Interviewer: The target is a STAS-like domain-containing protein from Alteromonadales, possibly just one domain of it, and the binder is a nanobody.

Target: MSEGIMEYKINLAKDFSEFPFGRYKDTDGEFTGEAFREDHLRPILIKIKSEDTLLIDLADVAIGIGSSFLNESFAGAVKKGYIDKESFLKILKIKCDDDLYEKEIKEYIIDATMNKNARS

Starting nanobody: QVQLVESGGALVQPGGSLRLSCAASGFTVRDGVLRWYRQAPGKEREWVAGMIGGEGSTSYEDSVKGRFTISRDDARNTVYLQMNSLKPEDTAVYYCNVRKGGDYWGQGTQVTVSS

Predicted complex (target, then binder):
């Protein structure tokens, strides 16, 4: 079932914020990891197929994407059940000048566990 | 061994309703991301509806929003697609899909909307 392979793209700076920061909307402002996860990742992750890819382009973000932002965004998607960690690692591509963010993001995903006590 | 079996596809008139069922075995439907896709003749397979694992929140393709409802019965390990206000453009083979570590597909069930 490889017909209609999709290549999804998100440019973090252009599509969300040049200054992504923090974890939660109610404590950390507008452009948090929670906001990115819910408004940009979730709509793609619920429909993405195993043969598709999701490219997250970080090239235009101002210096210093915080670990809280990355963890709440990417590990949060696994914890919320939007995607299992194995599938996420398979489809996710990170575009950046070096690989430090990619390694950090993938480590957060690997360490995440889905929360099974959510509402049906 | 994961298996998905769709049923409920039929010929219906415009404005009619159908409920598709997708019986799952070899995994628990609550643990995966549940989707319905459809493929009309000569077109690419398109996403129709999805339900996340765990909390069960849903999402729909714009053209079916308000007419179609994805649901899940955890006790029967079954996924449903309730289709109301059917239109000729809804004619397609409908596929159940679960993602957990990979994609698992059913064989499809034909829905035909025609007078």
């Amino acid at each position: 079932m490889s017909e209609g392979i999709m290549e999804y793209k998100i440019n973090l700076a252009k599509d969300f914020s040049e200054f992504p920061f923090g974890r939660y909307k109610d404590t950390d402002g507008e452009f948090t990891g929670e906001a990115f996860r819910e408004d940009h990742l979730r709509p793609i992750l619920i429909k993405i197929k195993s043969e598709d890819t999701l490219l997250i382009d970080l090239a235009d973000v101002a210096i210093g994407i915080g670990s809280s932002f990355l963890n709440e965004s990417f590990a949060g998607a696994v914890k919320k059940g939007y995607i299992d960690k194995e599938s996420f690692l398979k489809i996710l591509k990170i575009k950046c000048d070096d690989d430090l963010y990619e390694k950090e993001i993938k480590e957060y995903i690997i360490d995440a566990t889905m929360n099974k006590n959510a509402r049906s | 061994q994961v298996q998905l079996v769709e049923s409920g596809g039929a010929l219906v008139q415009p404005g009619g309703s159908l409920r598709l069922s997708c019986a799952a075995s070899g995994f628990t439907v609550r643990d995966g991301v549940l989707r319905w896709y459809r493929q009309a003749p000569g077109k690419e397979r398109e996403w129709v509806a999805g339900m996340i694992g765990g909390e069960g929140s849903t999402s729909y393709e714009d053209s079916v929003k308000g007419r179609f409802t994805i649901s899940r019965d955890d006790a029967r390990n079954t996924v449903y697609l309730q289709m109301n206000s059917l239109k000729p453009e809804d004619t397609a083979v409908y596929y159940c899909n679960v993602r957990k570590g990979g994609d698992y597909w059913g064989q499809g069930t034909q829905v035909t909307v025609s007078s």

Where do they meet?

Designer: Mainly along target residues R42 to E51 and G81 to S87, both part helix and part loop, and at the tail around K116. Numbering is sequential along each chain, with no antibody scheme. Every structure and binding outcome here is computed rather than measured.

Interviewer: Is R35Y, in CDR1, good or bad for binding?

Designer: Very bad, the prediction says. Arginine hydrogen-bonds to the backbone of target I46 and I48, and with tyrosine the nanobody finds no reliable placement. A rigid ring probably cannot replace arginine's flexible reach and hydrogen-bond donors.

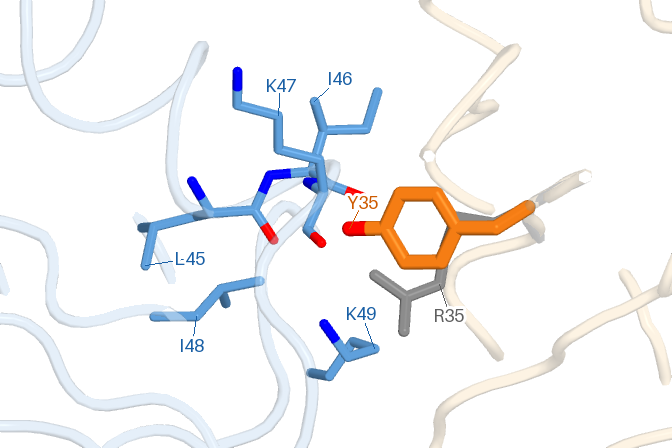
R35Y overlaid on the earlier pose beside target L45 to K49, with the old side chain gray, the new orange and the target blue. These views use one predicted model apiece and draw its polar contacts as dashes; a bond that most other predictions lack is treated as absent in the text.

Interviewer: Does R35Y with G101R, in CDR3, make the association less stable?

Designer: Yes, far less stable in the model. G101's backbone hydrogen-bonds to target D84 and S87, but this variant has no dependable pose. R35Y does that alone, so we learn only that G101R doesn't rescue it.

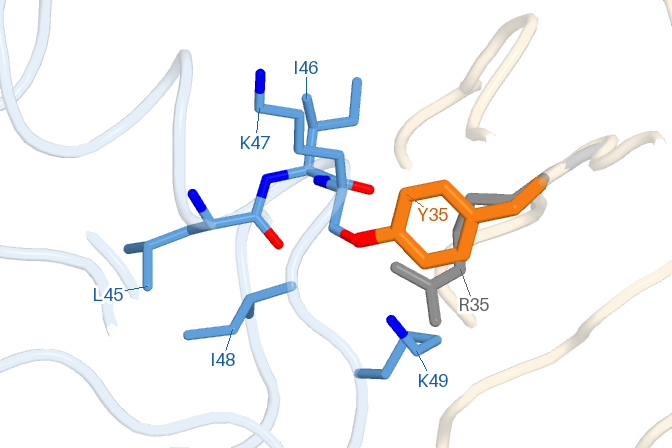
R35Y overlaid on the earlier pose beside target L45 to K49.

Interviewer: Do G53N and T58I, in CDR2, tighten or loosen the modelled complex?

Designer: They loosen it greatly. Both positions only graze the target, before and after. Elsewhere, binder S59 leaves target I46, and binder R99 loses its hydrogen bonds to the backbone of target L45 and Y82. The loop may shift, though I can't say which substitution is responsible.

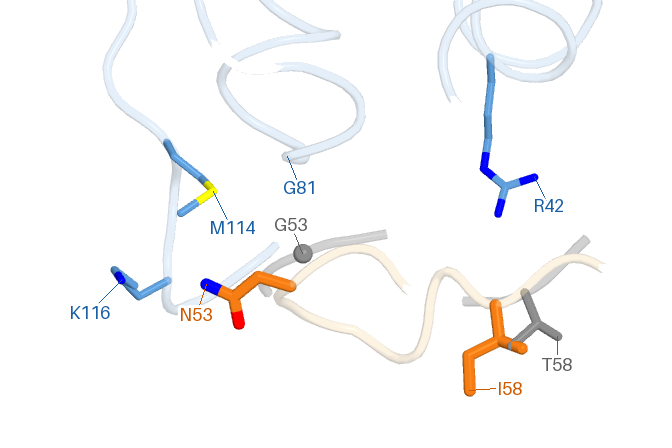
G53N and T58I with target R42, G81, M114 and K116.

Interviewer: Good or bad: E55L in CDR2 with D103S in CDR3?

Designer: Predicted to be very bad. E55 rests against target A118, while D103 lies against target K49 and hydrogen-bonds to S50. The variant's placement is uncertain, and either substitution could be the cause.

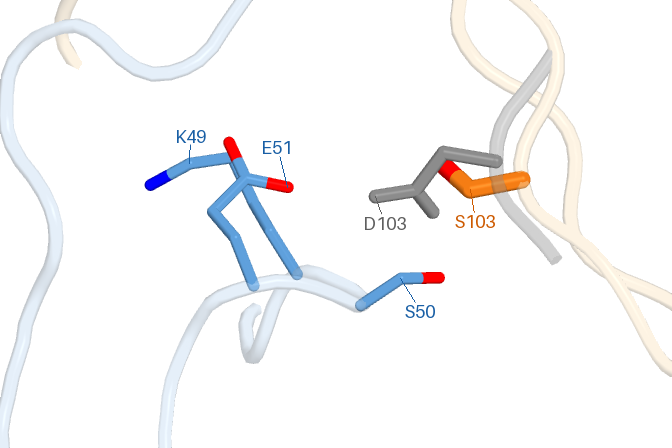
D103S overlaid on the earlier pose near target K49, S50 and E51.

Interviewer: Does S57D, in CDR2, destabilize the association?

Designer: Yes, sharply, as computed. Serine hydrogen-bonds to target R42. Aspartate might seem a natural partner for arginine, yet it holds no lasting contact, and binder S59 also loses target I46. Fit seems to matter more than charge here.

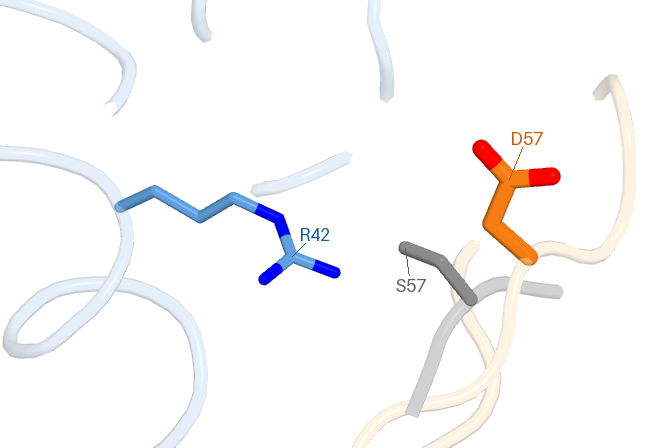
S57D beside target R42.

Interviewer: Does D31G, in CDR1, tighten or loosen the modelled complex?

Designer: It tightens it, and this variant becomes the running best. Aspartate's salt bridge to target K116 disappears, and glycine makes no consistent contact, so the contacts don't explain the gain.

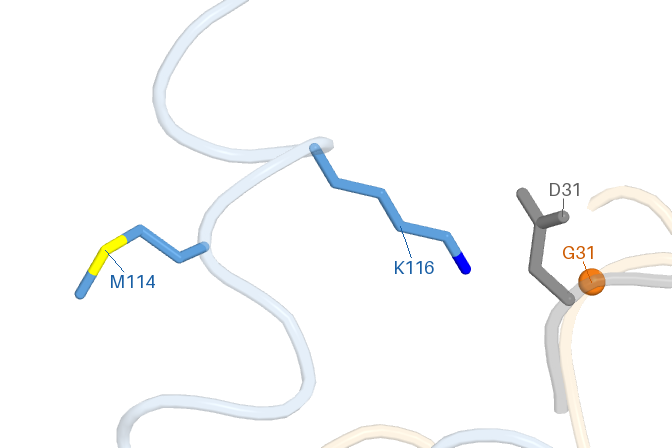
D31G near target M114 and K116.

Interviewer: On that background, is R35Y with G101I good or bad?

Designer: Very bad, by prediction. No convincing pose replaces the one where R35 holds the backbone of target I46 and I48 and G101 bonds to target D84. With R35Y present again, isoleucine's own effect stays unknown.

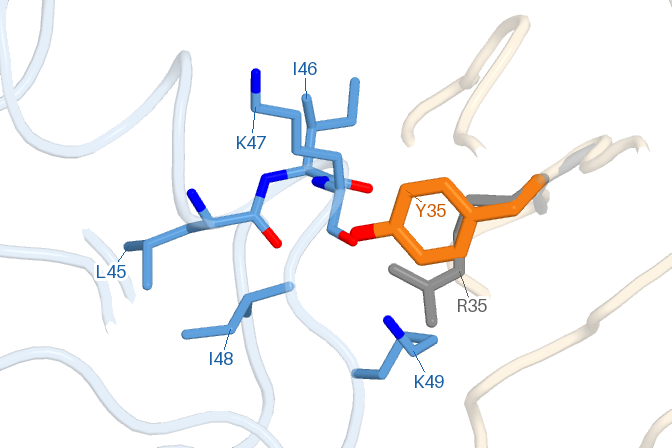
R35Y overlaid on the earlier pose alongside target L45 to K49.

Interviewer: Does I52T, in CDR2, make the association less stable?

Designer: Yes, the model makes it much less stable. Isoleucine nestles against target I46, G81 and Y82, whereas the threonine variant has no settled position. A smaller, more polar side chain probably covers that hydrophobic patch poorly.

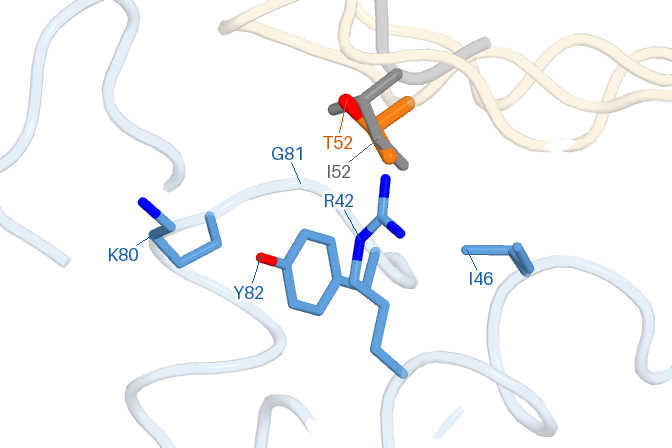
I52T with target R42, I46, K80, G81 and Y82.

Interviewer: Do G50K, in CDR2, and D103K tighten or loosen things?

Designer: They loosen the predicted complex severely, leaving no trustworthy pose. Binder G50 skims target I46, and D103 sits by target K49, S50 and E51. Lysine might crowd the first spot or be repelled by K49 at the second, but the effects can't be separated.

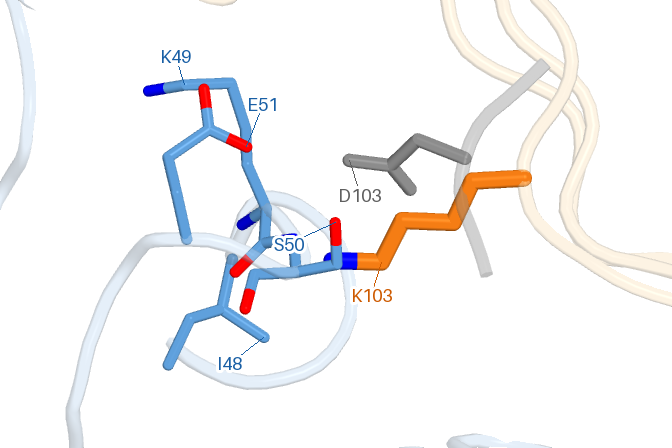
D103K overlaid on the earlier pose near target I48 to E51.

Interviewer: Is R99L, in CDR3, good or bad here?

Designer: Very bad in this prediction. Arginine hydrogen-bonds to the backbone of target L45, I48 and Y82. Leucine cannot, though it keeps touching I83 and S87 and adds S50. Binder V33 and R35 gain contacts, but framework Y37 and W105 lose target K49, and W47 loses target I46. On this background, the trade apparently doesn't pay.

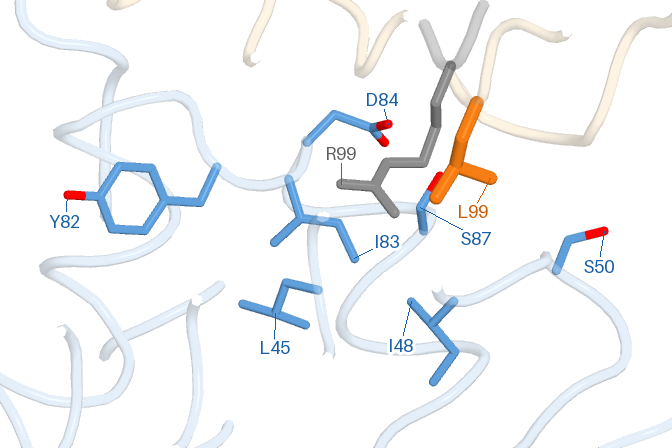
R99L among target L45, I48, S50, Y82, I83, D84 and S87.

Interviewer: Does G102N, also in CDR3, destabilize the association?

Designer: Yes, the predicted loss is large. Glycine only brushes target S87, yet asparagine leaves the docking uncertain. The loop may need glycine's flexibility or small size.

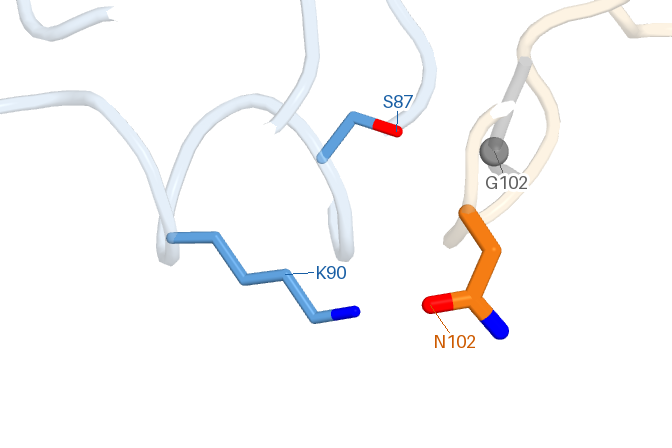
G102N near target S87 and K90.

Interviewer: Does S57I tighten or loosen the modelled complex?

Designer: It loosens it greatly. Isoleucine lacks the hydroxyl that bonds to target R42, and no clear pose emerges. Taken with S57D, that suggests this position suits a small, neutral, polar residue.

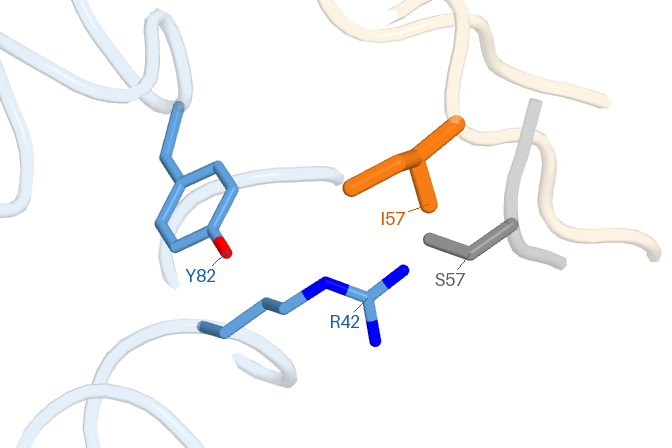
S57I with target R42 and Y82.

Interviewer: Good or bad for binding: G54L, in CDR2?

Designer: Good, as predicted, giving a new running best. Glycine has no regular partner, while leucine settles against target K80, G81 and M114. Binder V33 also meets target I46, and E55 hydrogen-bonds to target Y82. Leucine probably buries unused surface, including the nonpolar parts of lysine and methionine.

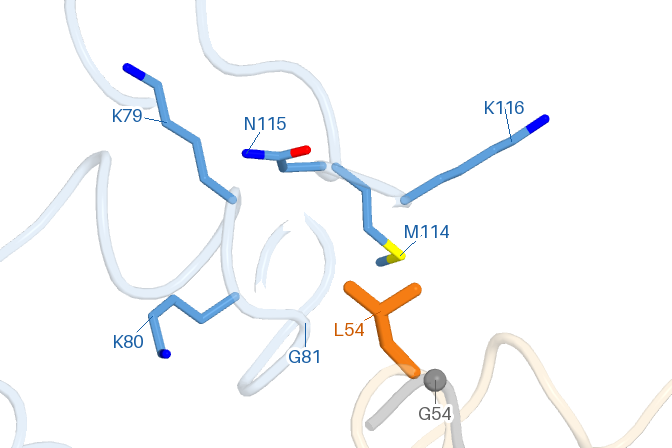
G54L with target K79 to G81 and M114 to K116.

Interviewer: Do G31R and R99L together make that association less stable?

Designer: No, it is predicted to become more stable, and both join the running best. Where glycine hardly reaches target M114, R31 lies along it and hydrogen-bonds to the backbone of N115. L99 gives up arginine's backbone bonds but sits against target I48, S50, I83 and S87. Binder R35 adds a bond to target L45's backbone and V33 meets target Y82, while W47 and L54 lose some contact.

R99L alone does badly earlier, so perhaps the tail contacts of R31 or L54 make the trade affordable. Neither new substitution can take sole credit.

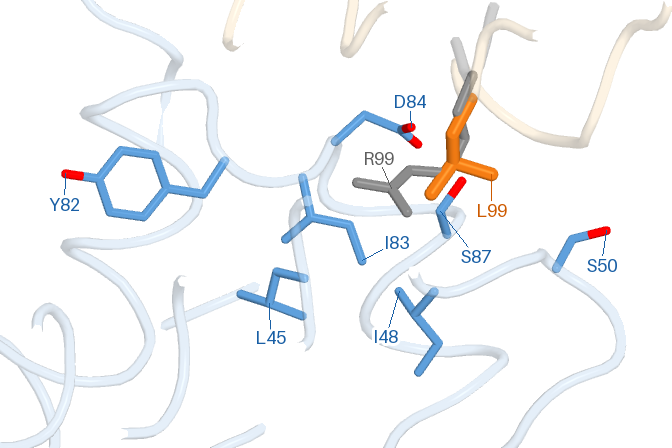
R99L surrounded by target L45, I48, S50, Y82, I83, D84 and S87.

Interviewer: Does D103T tighten or loosen the modelled complex?

Designer: Neither, so the running best stands. Threonine keeps the contact with target K49 and hydrogen bonding to S50, and removes a negative charge near target E51. Binder L54 regains target G81, while Y37 loses target K49. The charge seems dispensable.

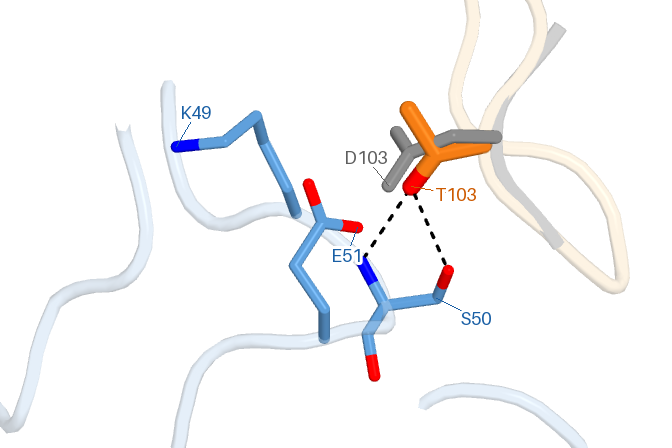
D103T beside target K49, S50 and E51.

Interviewer: Is R30K, in CDR1, good or bad together with D103T?

Designer: Neither, by prediction, and the pair isn't kept. R30 by now only skirts target K116 and N117, and lysine makes no persistent contact. Threonine again holds target K49 and S50.

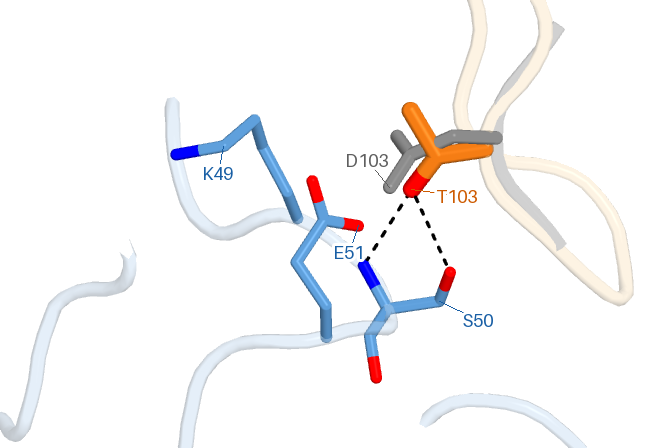
D103T with target K49, S50 and E51.

Interviewer: Do I52D and D103Y destabilize the association?

Designer: Yes, greatly in the model, with no credible pose. Aspartate puts a charge where isoleucine covers target I46 and Y82, plausibly repeating the trouble with I52T. Tyrosine adds bulk by target K49 and S50, but its share is unknown.

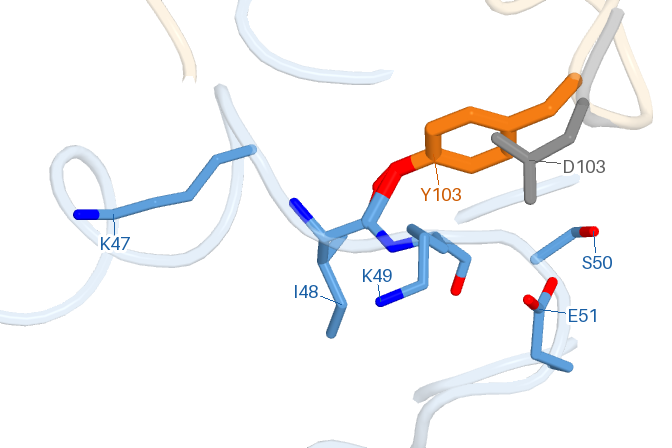
D103Y overlaid on the earlier pose near target K47 to E51.

Interviewer: Does R30K alone tighten or loosen the modelled complex?

Designer: Neither, and the running best stays. Losing a faint touch on target K116 and N117 seems to cost little.

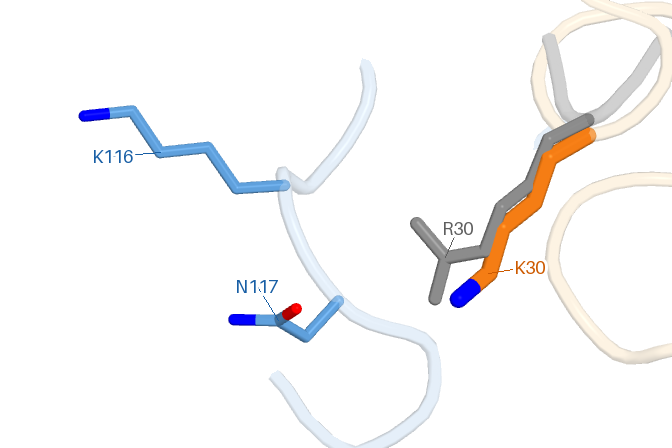
R30K near target K116 and N117.

Interviewer: Which design comes out best overall?

Designer: The one carrying D31R, G54L and R99L. It is predicted to bind far better than the start, with a confidently modelled interface.

Final nanobody: QVQLVESGGALVQPGGSLRLSCAASGFTVRRGVLRWYRQAPGKEREWVAGMIGLEGSTSYEDSVKGRFTISRDDARNTVYLQMNSLKPEDTAVYYCNVLKGGDYWGQGTQVTVSS

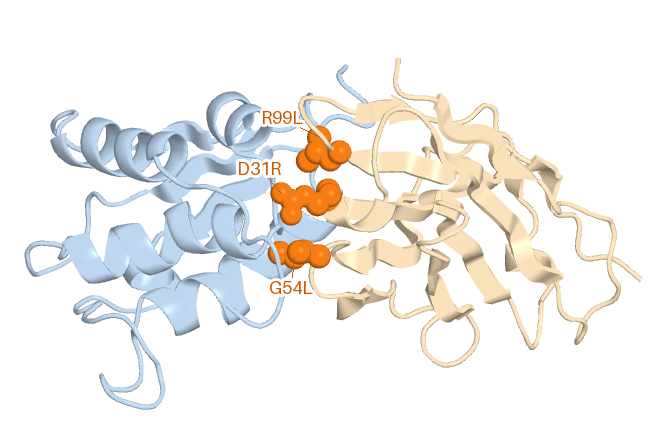
The whole final complex, with the target pale blue, the binder pale orange and side chains that differ from the start as orange spheres.

Interviewer: So what does this target want from a binder?

Designer: The predictions favor arginine at binder position 35, bonding to the backbone of target L45, I46 and I48, and hydrophobic isoleucine at 52, covering target I46 and Y82. They favor serine at 57 for target R42, and leucine at 54, reaching target K80 and the tail. Arginine at 31, against the tail, and leucine at 99, against target I48 and I83, are supported only as a pair alongside L54.

Binder position 103 takes aspartate or threonine to hydrogen-bond with target S50, and 30 accepts arginine or lysine. Glycine is the safer choice at 102. Framework Y37, W47 and W105 lie against target K47 and K49, though none is varied here. The predictions argue against tyrosine at 35, polar residues at 52, aspartate or isoleucine at 57, and leucine at 99 without the accompanying substitutions.